Client: My target is the 23S rRNA (guanosine(2251)-2'-O)-methyltransferase RlmB from Clostridiaceae: MTDQLEGRNPVLEAIRSERKIIEIYLVESTRGKGVDEIKSLAVKRKIPLKKVSKEMMNKMAQNRNHQGVLAKVESYRYREYDEVVENALLVKENPLVILLDGIEDPHNLGSIIRSAEVFGASAVIIPKNRAAGVTPTVARIASGALEHVPVVQVVNITETIKNLKSKNFWIAGGDGGSRQMLHQQDLKGPVGLVVGSEGKGISRLVKEHCDFLVRIPMAGKTGSLNASVAAGILLYEIFTQNDGKKEISR

My starting design is a 65-residue minibinder: WREEFAKFSPESQALLRQAVEKGPTPQAAMEYVRRYRKENDYTGMGPAENLKAARIIEAYRRENQ

How does it sit on the target?

Consultant: The predictions cannot place it reliably. Every structure we discuss, and every gain, loss or tie, is computed rather than measured. Each trial is compared with the best design so far, the incumbent.

Client: Trial 1 makes R34L and L51I in the binder. Suppose I claim it binds better than the start. Do you agree?

Consultant: I disagree; it is predicted to bind worse. Helix 3 loses a positive charge, and a hydrophobic side chain in helix 4 changes shape. Neither design has a trustworthy placement, so contacts cannot tell us which mutation is responsible.

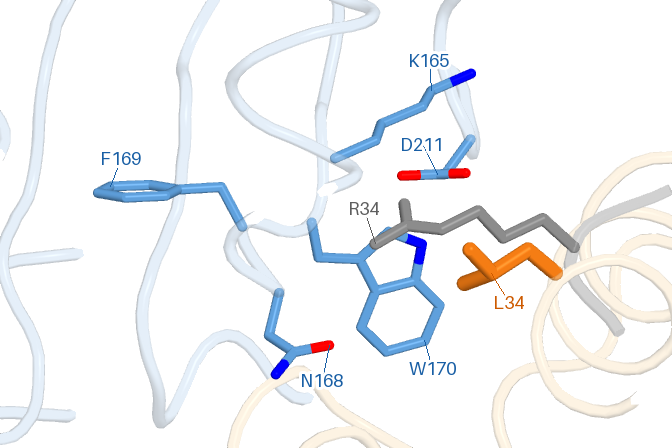
R34L beside target K165, F169, W170 and D211, with the old side chain gray, the new one orange and target residues blue. The close-ups each come from a single predicted structure, whose polar contacts are dashed; only those that persist from model to model count as bonds in the text.

Client: In trial 2, is complex formation favoured or disfavoured by R37N?

Consultant: Neither, by prediction. A short, neutral amide replaces arginine in helix 3, and the binder's position stays uncertain. The start remains the incumbent.

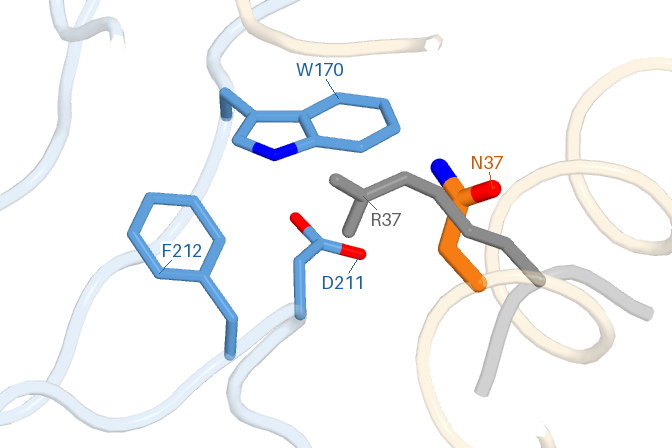
R37N beside target W170, D211 and F212.

Client: Rate trial 3, R61K: helps, hurts or neutral?

Consultant: It helps predicted binding. The binder now takes up a defined position, yet its new lysine in helix 4 makes no consistent contact with the target, so the contacts leave the gain unexplained. R61K is carried forward.

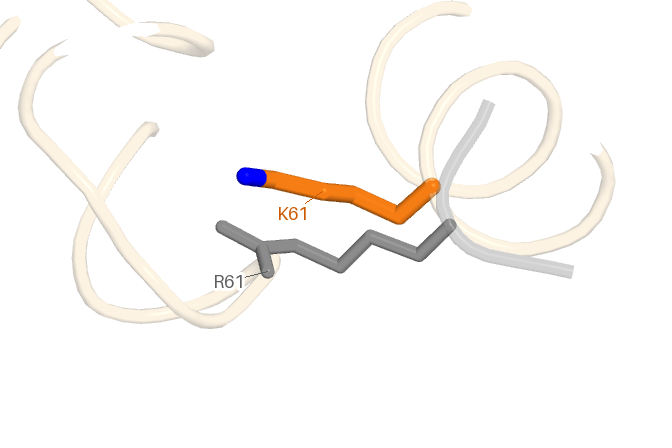
R61K, with no target residue close enough to be drawn.

Client: Trial 4 is A48L. Would you agree that it beats the incumbent?

Consultant: No, predicted binding is about equal. This helix 4 residue forms a backbone-to-backbone hydrogen bond with target K188, which leucine supplies just as alanine does. Binder R34 gains contact with target D211, and binder L51 with target N168, without a net benefit. Alanine stays.

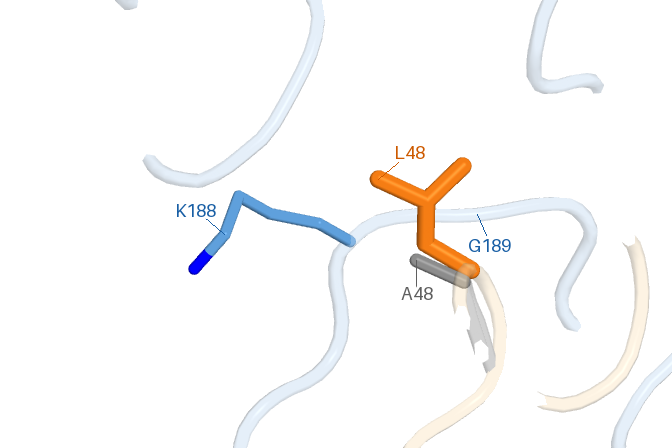
A48L beside target K188 and G189.

Client: Do K38R and A48M, in trial 5, favour or disfavour the complex?

Consultant: Neither, in the predictions. Binder K38, in helix 3, hydrogen-bonds to the backbone of target K207, E208 and C210. Arginine gives that up and lies near the target's positive K165. Binder M48 keeps the backbone bond to K188, while binder T43 gains contact with target F212 and M45 a backbone hydrogen bond to target W170. Losses and gains may cancel, and neither mutation is kept.

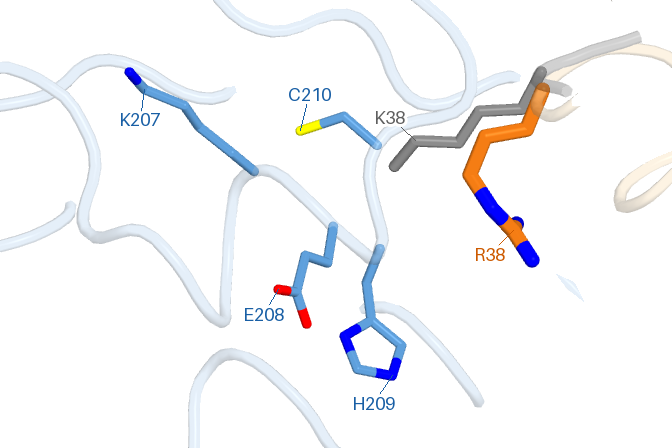
K38R beside target K207, E208, H209 and C210.

Client: How do you rate A54L in trial 6?

Consultant: Neutral for predicted binding. Alanine in helix 4 rests against target N168, whereas leucine only grazes it. Binder P47 shifts from target K188 and G189 toward D186 and F212, binder A48 gains a backbone hydrogen bond to D186, and binder R34 loses its close approach to target K165's charge. The interface seems to accommodate the bulk without profiting, so the incumbent stands.

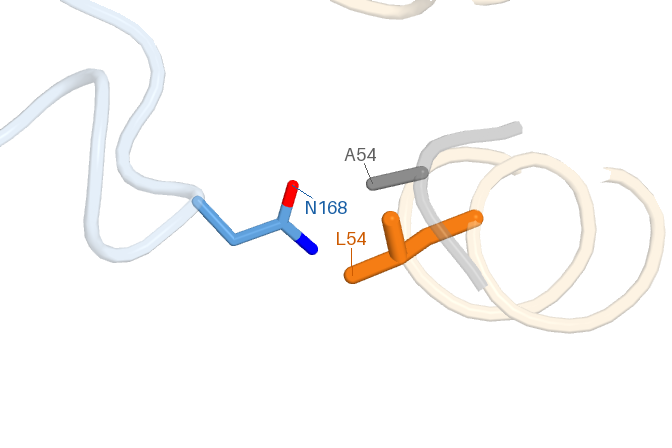
A54L beside target N168.

Client: For trial 7, my claim is that T43N makes a better binder. Agree or disagree?

Consultant: Disagree; it is computed to be about equal. This loop threonine has no lasting contact with the target, and asparagine merely brushes target Q180 and F212, probably too lightly to matter.

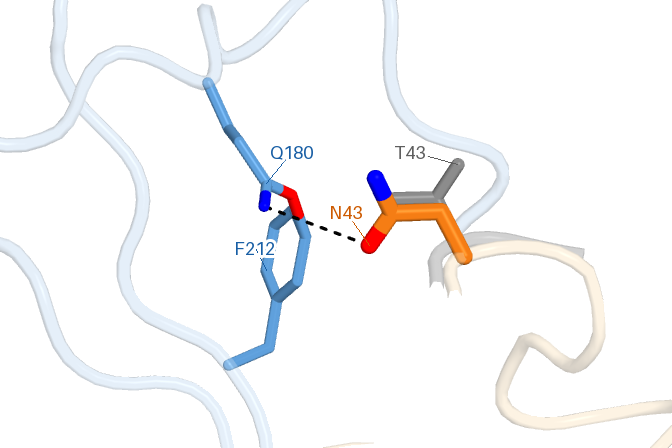
T43N beside target Q180 and F212.

Client: Is the complex favoured or disfavoured by P47R in trial 8?

Consultant: Disfavoured, as modelled. Binder P47, in helix 4, nestles against target W170, L187, K188, G189 and V191. With arginine, the binder has no dependable placement. A long, positive side chain plausibly suits neither the hydrophobic groups there nor the neighbouring lysine.

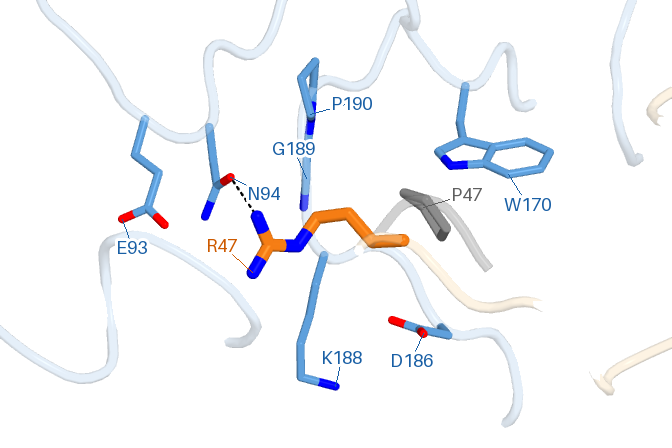
P47R beside target W170, D186, K188, G189 and P190.

Client: Trial 9 is R34Q. Does it help, hurt or do neither?

Consultant: It hurts predicted binding. From helix 3, binder R34 forms a salt bridge with target D211 and hydrogen-bonds to the backbone of K165 and F169, while lying against K165 despite their like charges. With glutamine, the placement becomes uncertain. Arginine's reach and charge apparently outweigh any repulsion, which also fits the loss with R34L and L51I.

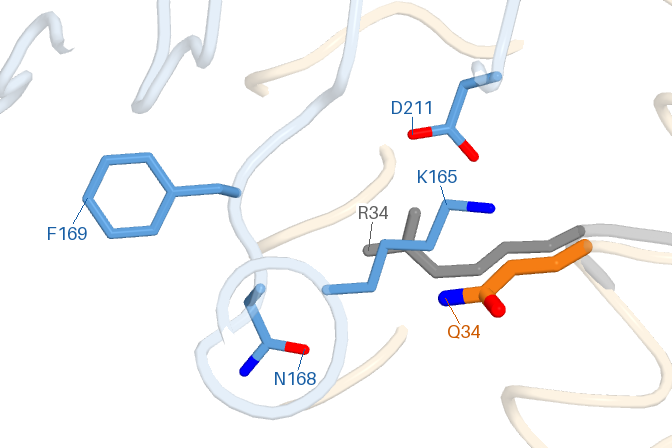
R34Q beside target K165, N168, F169 and D211.

Client: Say I claim that K38E, trial 10, improves on the incumbent.

Consultant: I disagree; it is expected to bind worse, and no clear arrangement emerges. Lysine can donate hydrogen bonds to the backbone carbonyls of target K207, E208 and C210. Glutamate cannot, and its negative charge is probably unwelcome there. Arginine, tolerated alongside A48M, at least preserves the positive charge.

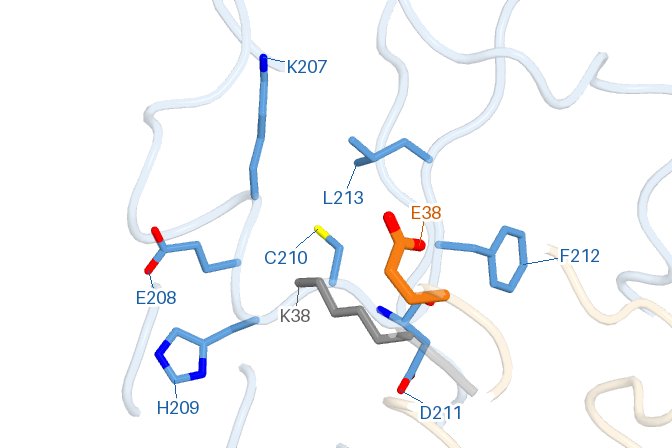
K38E beside target K207, E208, C210 and D211.

Client: Does P47Y favour or disfavour complex formation in trial 11?

Consultant: The prediction is that it disfavours it. Proline's fit against target W170 and the loop around K188 gives way to an unresolved placement. Tyrosine is uncharged, so charge cannot be the only hazard here; its rigid ring may be too bulky.

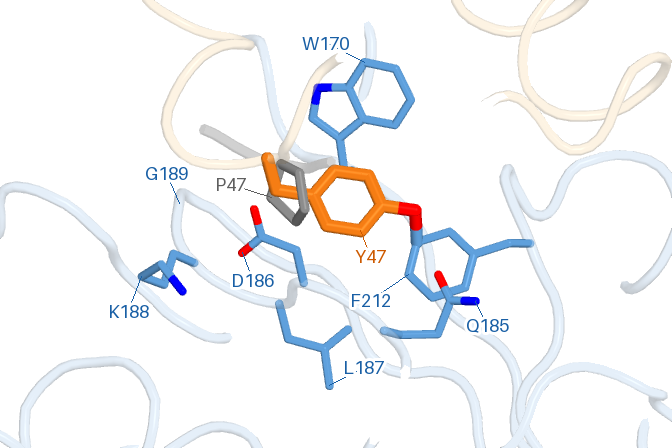
P47Y beside target W170, D186, L187, K188 and F212.

Client: What is your rating of R37Q, trial 12?

Consultant: It helps, by prediction. Binder R37 lies against target W170, whereas glutamine hardly reaches it. Meanwhile binder R34 settles against target D211 and loses its close approach to K165's charge, and binder L51 meets target N168. The benefit may therefore be indirect, although similar added contacts bring no gain with A48L. The earlier tie with R37N comes from a design with no settled placement, so it is a poor comparison. R37Q joins R61K in the incumbent.

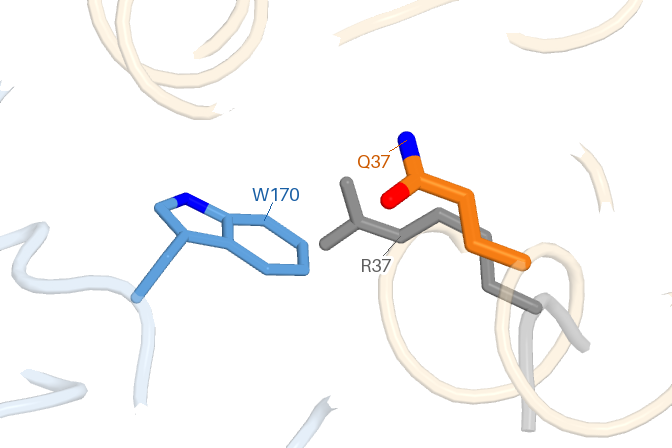
R37Q beside target W170.

Client: Trial 13 makes E49I. Agree or disagree that it binds better?

Consultant: Disagree; predicted binding is worse. Binder E49, in helix 4, sits near the target's similarly negative D186, and isoleucine makes no persistent target contact. Removing a repulsion ought to be useful, so the contacts do not explain this. Perhaps an exposed position simply prefers a polar residue.

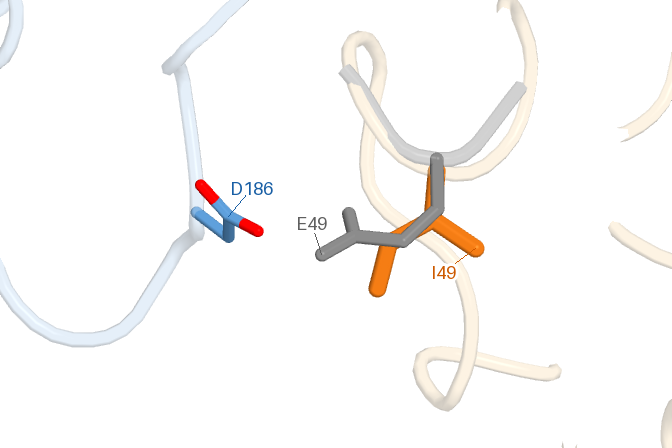
E49I beside target D186.

Client: Trial 14 pairs Q37V with D41Q. Is the complex favoured or disfavoured?

Consultant: Neither; modelled binding is about the same. Valine restores packing against target W170, but binder loop residue 41 trades a salt bridge with target R179 for glancing contact with R179 and Q180. Binder K38 also gains packing against target E208, and binder N50 a hydrogen bond to the backbone of target N168. These changes may offset each other, and the pair is not kept.

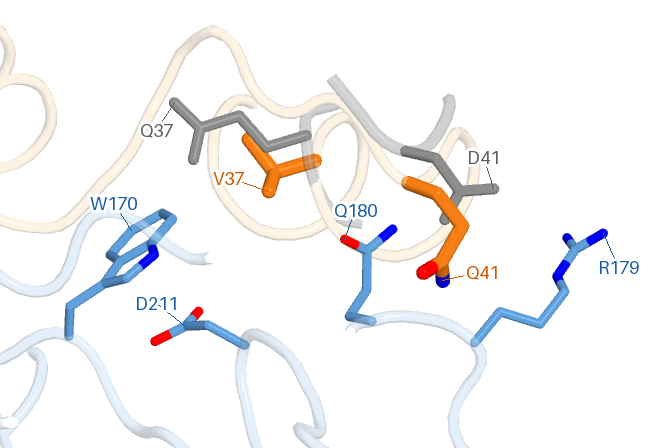
D41Q and Q37V beside target W170, R179, Q180 and D211.

Client: Rate A54G in trial 15: helps, hurts or neutral?

Consultant: It hurts predicted binding severely. In the incumbent, binder A54 only skims target N168, yet with glycine the whole placement becomes unreliable. So light a contact hardly accounts for that. Glycine's flexibility probably destabilises helix 4, which fits the tolerance of leucine, another good helix former.

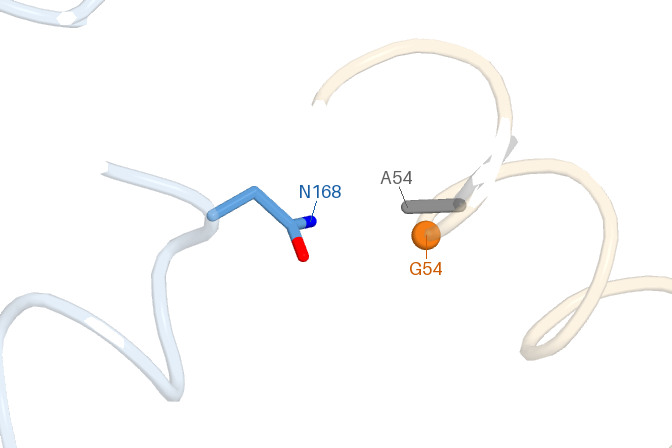
A54G beside target N168.

Client: Trial 16 is N50S. Would you agree that this variant is the better binder?

Consultant: No, it is predicted to be worse. Both asparagine and serine at this helix 4 position lie against target W170, so the contacts show no clear cause. The smaller serine may cover the ring less well.

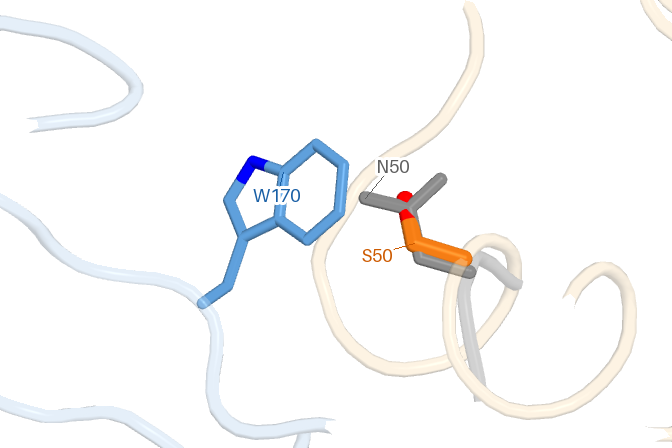
N50S beside target W170.

Client: Is complex formation favoured or disfavoured by D41H with P47M, trial 17?

Consultant: Strongly favoured, in the predictions. Like proline, binder M47 touches target W170, D186, L187, K188 and G189, but it exchanges V191 for F212 and adds a backbone hydrogen bond to D186. Binder H41 loses the salt bridge to target R179 and finds no stable replacement. Binder Q27 gains contact with target S166, and E49 is no longer close to the like-charged target D186, while A48's bond to target K188 and L51's contact with target N168 disappear.

Flexible, hydrophobic methionine may mould to this patch in a way that arginine and tyrosine cannot. Neither mutation appears alone, however, so the credit belongs to the pair. Both are carried forward.

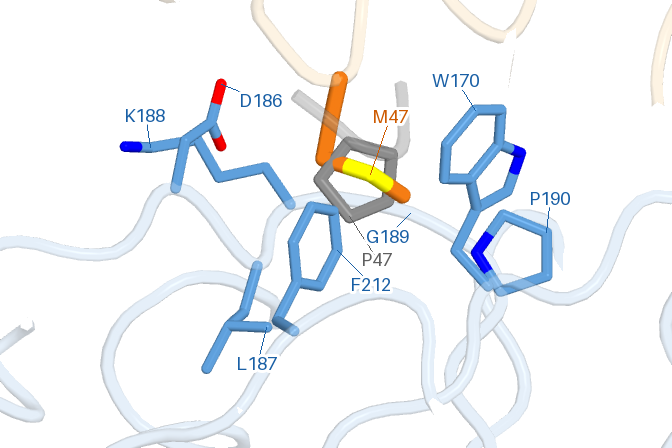
P47M beside target W170, D186, L187, K188, G189 and F212.

Client: How do you rate trial 18, K38Y with M47F?

Consultant: It hurts predicted binding greatly, leaving no credible placement. Tyrosine removes the charged group that bonds to the backbone of target K207, E208 and C210, and phenylalanine puts a rigid ring where methionine meets target W170 and F212. Either could be responsible, given the losses with K38E and P47Y.

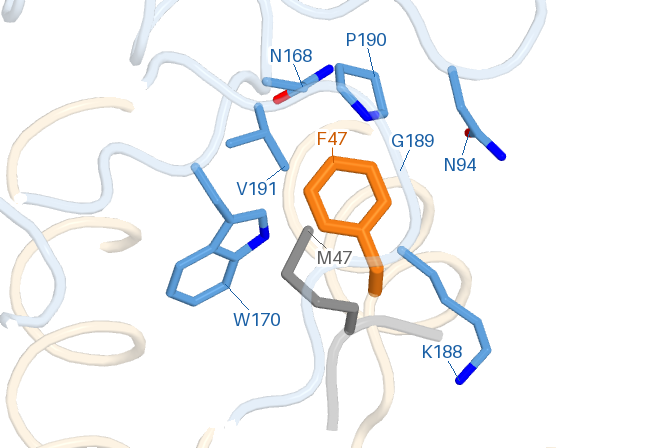
M47F beside target W170, K188, G189, P190 and V191.

Client: Which design is best overall?

Consultant: The trial 17 design, carrying R37Q, D41H, P47M and R61K: WREEFAKFSPESQALLRQAVEKGPTPQAAMEYVRRYQKENHYTGMGMAENLKAARIIEAYKRENQ

It is predicted to bind far better than the start, with a confidently modelled interface formed by helices 3 and 4.

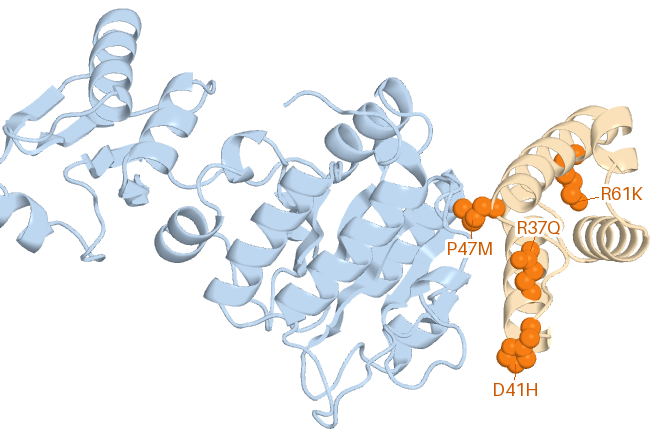
The whole final complex, with the target pale blue, the binder pale orange and side chains that differ from the start as orange spheres.

Client: So what does this target want from a binder?

Consultant: The predictions favour packing around target W170, flanked by positive hydrogen-bond donors. Binder M30, R34, M47 and N50 all meet that tryptophan, with Q27 against target S166 and L51 against target P190. Arginine suits binder position 34, where it pairs with target D211 and bonds to the backbone of K165 and F169. Lysine suits position 38, facing the backbone of target K207, E208 and C210. At position 47, the best result comes with flexible, hydrophobic methionine, accompanied by H41.

The predictions also favour glutamine over arginine at 37, lysine at 61, glutamate over isoleucine at 49, asparagine over serine at 50 and a helix former at 54, though direct contacts explain these poorly. They argue against removing the positive charge at 34 or 38, placing arginine or an aromatic ring at 47, and putting glycine at 54.